Mutating a helical minibinder against a DUF2188 protein

The starting design is a 91-residue minibinder that sets three helices and a connecting loop against its target, a DUF2188 domain-containing protein from Azospirillum sp. TSO22-1. All structures and binding effects described here are computed rather than measured.

Target sequence: MRPVGLPGGDKDGSLRTELAFFVVERSGGWLVRADGFVYGPYASFILALHGAVHEAQAAGDCGFASLVLVQSSGGQPYEAAWTYGRDPYPFADAP

Starting design: SKKKREFLRMRARLGNPRAFFDSLLAYFKTKEGYEKGKKFGEEFLEHFKNVDPELYEIIKEKFEDILEEYRENGPSEELLKKIEETIKELQ

Co-folded model of the target and the binder:
Amino acid sequence: MRPVGLPGGDKDGSLRTELAFFVVERSGGWLVRADGFVYGPYASFILALHGAVHEAQAAGDCGFASLVLVQSSGGQPYEAAWTYGRDPYPFADAP
Amino acid sequence: SKKKREFLRMRARLGNPRAFFDSLLAYFKTKEGYEKGKKFGEEFLEHFKNVDPELYEIIKEKFEDILEEYRENGPSEELLKKIEETIKELQ
């Protein structure tokens, strides 16, 4: 029932390997985290978000099931901000 | 997992200013995108100055040329071509 393509779980089963880019705030800046790698710090949320989407797009073009997750304010679960093959690229937040 | 880590390691080491101009393409398609695109670009340049100062100067010059074109003629096919050409010149 659940996909097995979670990080560290699936190599090449019936689903593409998932690769999630997490946009998180840490003291003094914003970070993008993916599978133990950390990018940043970025000076603002929007810089981190665009960086994460760019990397997720590149990962998707390489065959990963990639997406960008952001931490909702006051809430717990990360929310999907961009998903490869579903959301457009190049990326811009709404004007 | 090994493929995933290799991909991420390569990306972390190289840096990629192409993302910046990709984002400008998205912002500068419309009149409504100018202020956000300009602000985004200014923030990126301030950040990037500390990452690669030599490349920063090149990117800054290209960004200023793009802003000038936008201010003179607005969103247009010519503007988008200018941004696309910049992306090609940067790899």

On the binder's first helix, Phe7 and Leu8 cover a hydrophobic patch that includes target Leu19, Phe21, Phe37 and Phe64. On the second, Ser23 and Tyr27 hydrogen-bond to target His50. The third lies against target Leu47 and reaches the target's C-terminal tail. This design is the first baseline, and a mutation is carried forward only when its design improves on the baseline of the moment.

The first design carries Arg9Ile, and the predicted effect is negative. Binder Arg9 rests against target Phe37, whereas the mutant cannot be placed reliably on the target. A long, flexible arginine may lie along that ring more easily than a short, branched isoleucine.

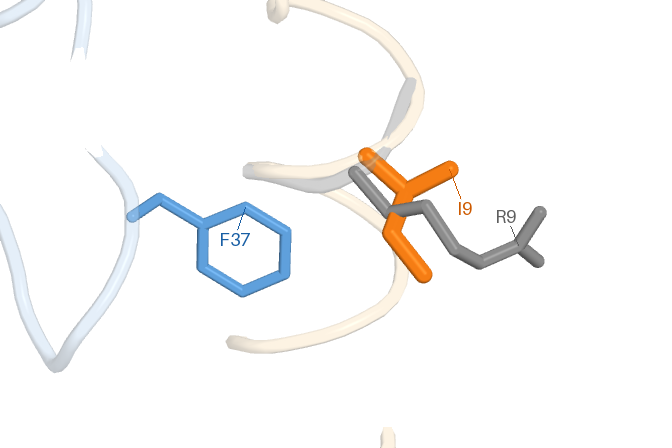
Arg9Ile beside target Phe37, with the old side chain in gray, the new one in orange and the target in blue. In every panel, a dashed line is a polar contact in that particular model; the text goes by what most predictions agree on, which may be fewer bonds.

Leu8Tyr leaves computed binding about the same. Binder Leu8 sits among target Leu19, Phe21, Ala34 and Phe37. Tyrosine brings a ring and a polar hydroxyl to this nonpolar site, but the modelled complex is too uncertain to show how either fits.

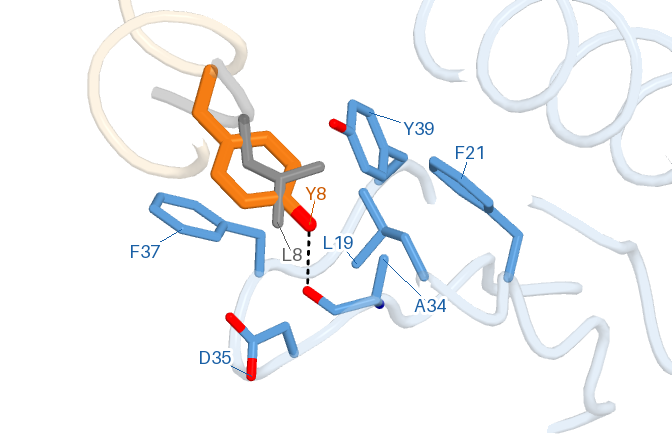
Leu8Tyr with target Leu19, Phe21, Ala34, Asp35, Phe37 and Tyr39.

Phe7Trp comes out level in the prediction. Binder Phe7 nestles against target Leu19, Ala58, Ala59, Cys62 and Phe64. The larger indole brings no evident benefit, and its design has no dependable binding geometry, so phenylalanine stays.

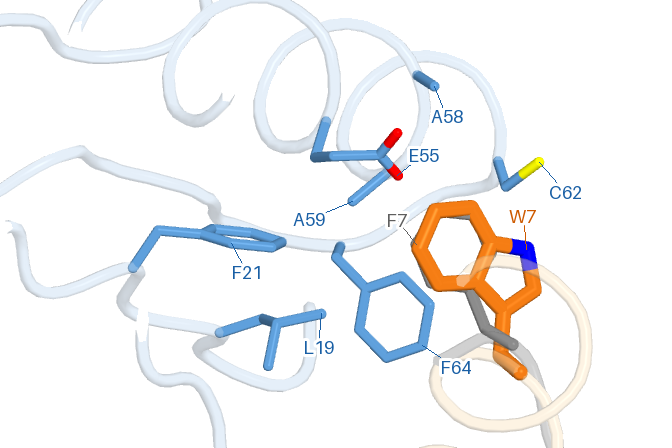
Phe7Trp among target residues including Leu19, Ala58, Ala59, Cys62 and Phe64.

With Phe44Tyr, the predicted effect is neutral. Either ring leans on target Leu47, and the hydroxyl finds no hydrogen-bond partner on the target. Elsewhere, binder Arg18 gains target His54, while binder Arg5 and Glu32 lose target Phe37 and Pro95, respectively.

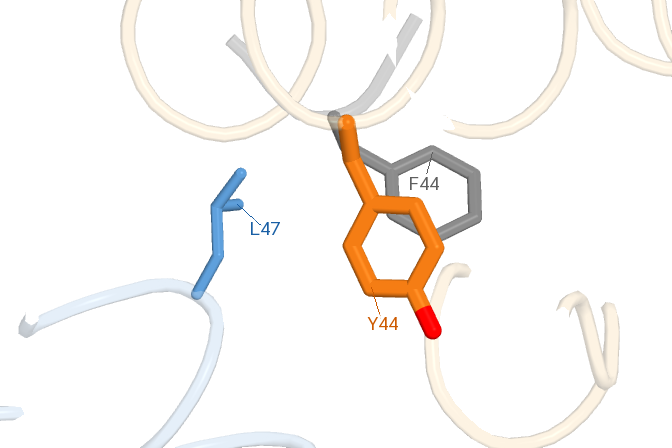
Phe44Tyr next to target Leu47.

Ala12Gln/Arg18Lys is predicted to boost binding. In the binder's loop, Ala12 only grazes target Tyr39, whereas the longer, polar glutamine hydrogen-bonds to the backbone of target Val38. Lys18 lies against target His54, where arginine had no lasting contact. The binder also shifts, bringing its Asn16 to the backbone of target Gly40 and drawing its Asp22 away from target Tyr89. Either mutation could account for the gain, and both enter the baseline.

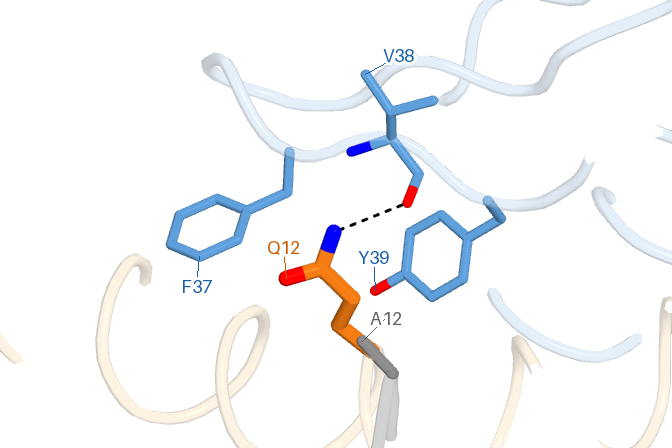
Ala12Gln with target Phe37, Val38 and Tyr39.

For Lys4Tyr/Gln12Glu, computed binding goes down. Binder Lys4 touches target Leu19, Asp35 and Phe64, and binder Gln12 bonds to the target backbone. Neither replacement holds a contact, and the binder docks differently. Tyrosine removes a positive charge near an aspartate, and glutamate lacks glutamine's hydrogen-bond donor, so either could be responsible.

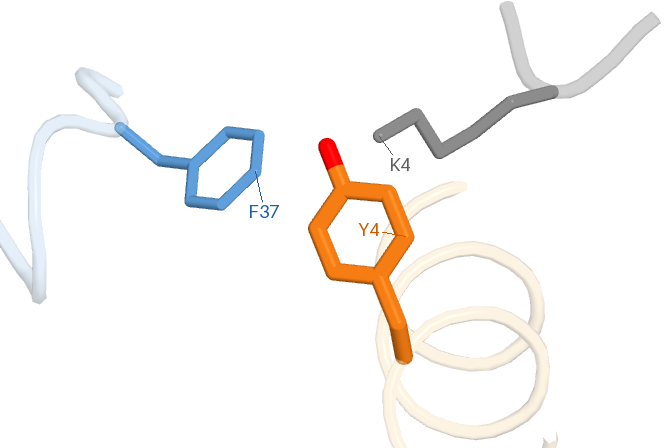
Lys4Tyr and target Phe37, with the old binder superimposed on the new pose.

Lys4Pro/Lys18Met comes out far behind in the prediction. In the baseline, these lysines meet the target around Asp35 and His54, but the mutant has no trustworthy placement. Two positive charges are gone, and proline may disturb the first helix, although the pair does not separate these causes.

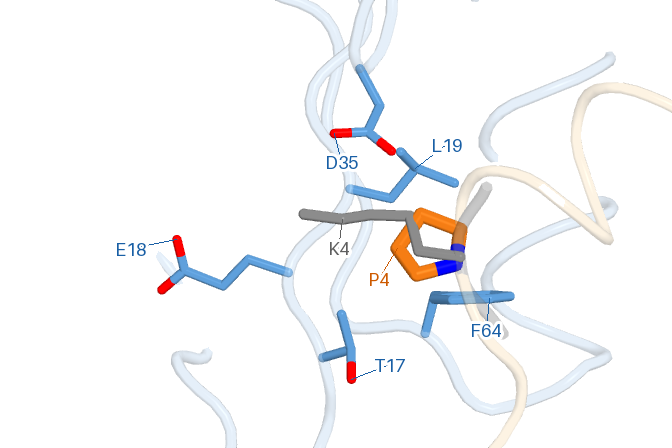
Lys4Pro with target Thr17, Glu18, Leu19, Asp35 and Phe64.

Lys3Arg/Phe44Leu makes little difference to computed binding. Binder Lys3 only brushes target Cys62 and Phe64, while arginine hydrogen-bonds to the backbone of the former and rests on the latter. Binder position 44 stays at the fringe, and a shift separates binder Lys18 from target His54. The gains and losses may cancel, and neither mutation is kept.

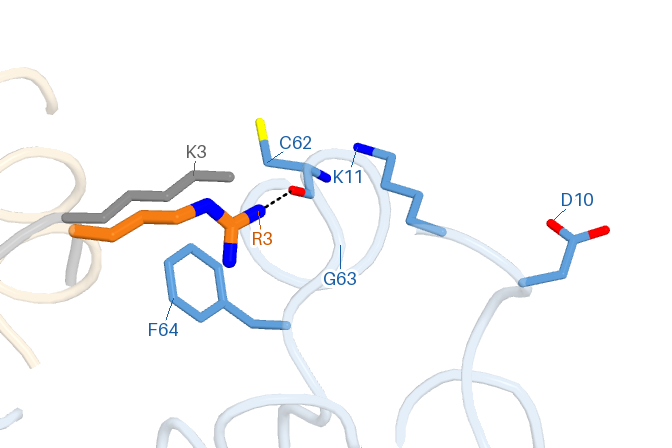
Lys3Arg with target Asp10, Lys11, Cys62, Gly63 and Phe64.

With Phe44Met, computed binding goes up. Direct contacts do not explain this, since phenylalanine merely skims target Gly40 and methionine merely skims target Leu47. The binder resettles, however, so that its Phe20 meets target Tyr42 and Leu47 and its Ala19 returns to target His54, while its Gln12 and Asn16 lose their bonds to the target backbone. An unbranched, flexible methionine may permit neighboring nonpolar surfaces to close together in a way the other side chains tried here do not. Met44 joins the baseline.

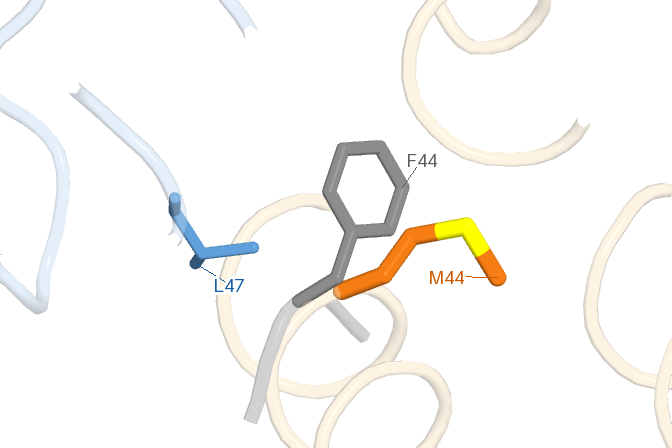
Phe44Met and target Leu47, with the old binder superimposed on the new pose.

Tyr27Phe is predicted to diminish binding. Binder Tyr27 hydrogen-bonds to target His50 and Asp93. Phenylalanine can make neither bond and lies against target Ala43 in a shifted complex. Because the hydroxyl is the only chemical difference, it probably helps hold the second helix in register.

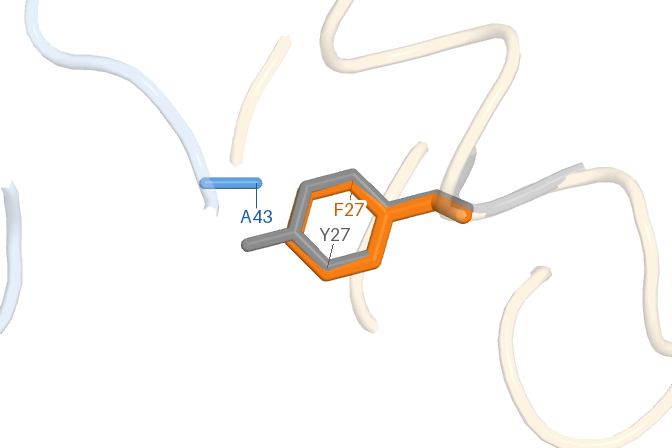
Tyr27Phe and target Ala43, with the old binder superimposed on the new pose.

The predicted effect of Leu8Phe is positive. The ring keeps leucine's packing against target Leu19, Ala34, Phe37 and Tyr39 and adds target Asp35, though the contact with target Phe21 and a backbone hydrogen bond to target Tyr39 disappear. Binder Lys4 gains a salt bridge to target Asp35, while binder Arg5 and Arg9 leave target Phe37. A broad, wholly nonpolar ring seems to suit this patch. Tyrosine gave no gain here, perhaps because of its hydroxyl or because it was tried in a different baseline. Phe8 is carried forward.

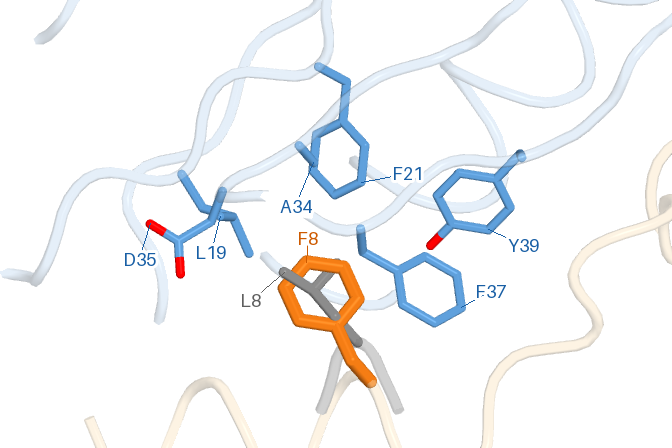
Leu8Phe with target Leu19, Phe21, Ala34, Asp35, Phe37 and Tyr39.

Lys36Phe sends computed binding sharply down. Binder Lys36 hydrogen-bonds to the backbone of target Ala94 and lies along target Pro95. The mutant's position on the target is unresolved, but phenylalanine offers neither a side-chain donor nor a positive charge, and so is probably a poor partner for this acidic tail.

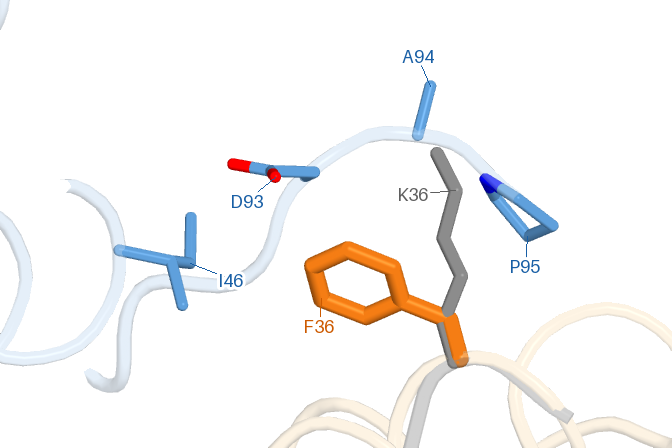
Lys36Phe with target Ile46, Asp93, Ala94 and Pro95, the variant superimposed on the earlier design's pose.

Lys4Pro/Asp22Ser comes out behind in the prediction. Proline still touches target Asp35 and Phe64 but cannot form the salt bridge. Serine still touches target Tyr89 but loses aspartate's hydrogen bond to it. Both sites thus keep contact while giving up a polar interaction, and either loss may matter.

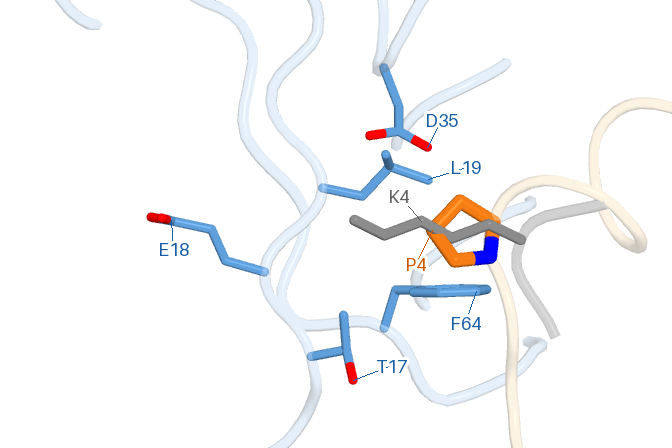
Lys4Pro beside target Thr17, Glu18, Leu19, Asp35 and Phe64.

For Lys31Pro, the predicted effect is strongly negative. Neither residue has a persistent partner on the target, so contacts offer no explanation. The position belongs to the binder's third helix, and proline, with its constrained backbone and missing amide hydrogen, may distort the scaffold there.

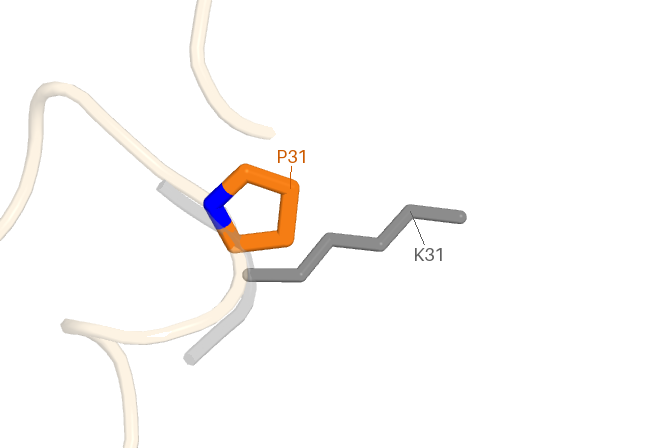
Lys31Pro, with no target residue near enough to be drawn.

Leu14Trp leaves computed binding essentially unchanged. In the binder's loop, leucine lightly touches target Gly40 and Tyr42, while tryptophan settles against target Gly40 and Pro41. Added bulk against this target loop appears to be tolerated without reward, and leucine stays.

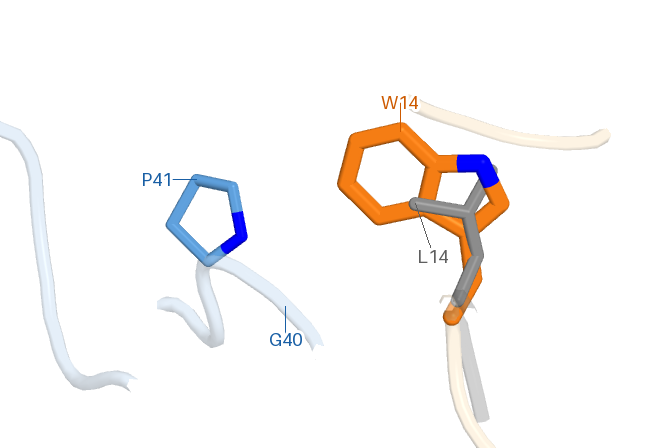
Leu14Trp with target Gly40 and Pro41.

Phe7Leu is predicted to diminish binding greatly. Binder Phe7 fills a site lined by target Leu19, Phe21, Ala58, Ala59, Cys62 and Phe64, and leucine keeps hold of none of them. Binder Lys4 and Phe8 also lose their packing against target Asp35. Since tryptophan was roughly neutral in the starting design, the site seems to need the size and reach of an aromatic ring as well as hydrophobicity.

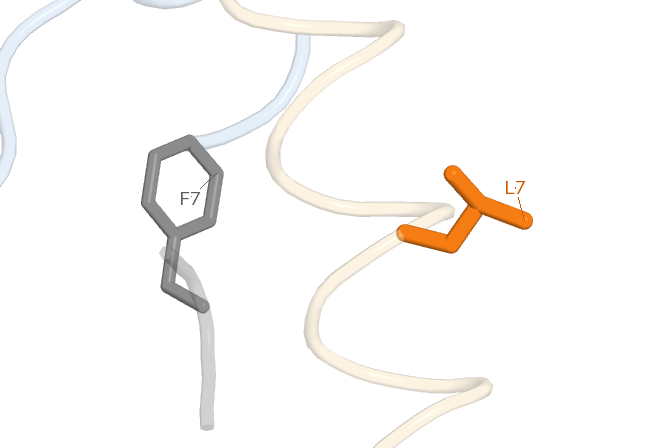
Phe7Leu, with the old binder superimposed on the new pose and no target residue near enough to be drawn.

The best design overall is Leu8Phe/Ala12Gln/Arg18Lys/Phe44Met. It comes out far ahead of the starting design in the prediction, and its interface is modelled with confidence.

Final design: SKKKREFFRMRQRLGNPKAFFDSLLAYFKTKEGYEKGKKFGEEMLEHFKNVDPELYEIIKEKFEDILEEYRENGPSEELLKKIEETIKELQ

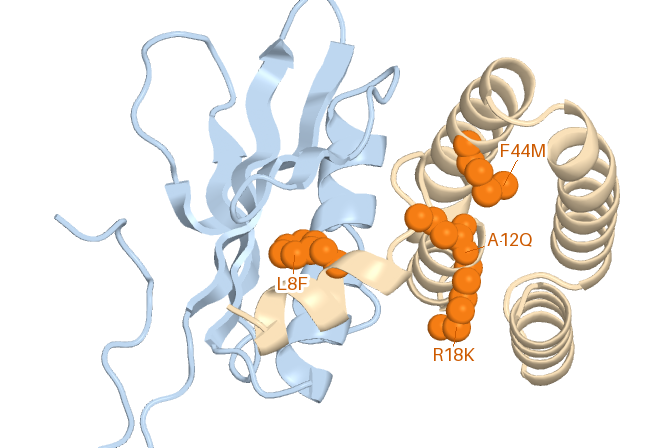
The whole final complex, with the target in pale blue, the binder in pale orange and the side chains that differ from the start as orange spheres.

Against this target, the predictions favor phenylalanines at binder positions 7 and 8, covering the hydrophobic patch around target Leu19. Beside them, binder Lys4 and Arg11 pair with target Asp35 and Glu55. The second helix does better with a tyrosine hydroxyl at position 27, which joins binder Ser23 in bonding to target His50, and the target's tail favors a donor such as lysine at binder position 36. Binder Phe20 and Phe40 supply nonpolar cover around target Leu47, with flexible methionine preferred at position 44. Binder Gln12 and Lys18 are favored as a pair, although neither keeps a steady contact in the final complex.

The predictions argue against shrinking binder Phe7, stripping the polar groups from binder positions 27 and 36, placing isoleucine at position 9, or putting proline at position 31, even though it makes no lasting contact with the target. Every design that replaces binder Lys4 also falls behind, though always alongside a second mutation. Extra bulk alone, as with tryptophan at binder position 7 or 14, brings no predicted gain.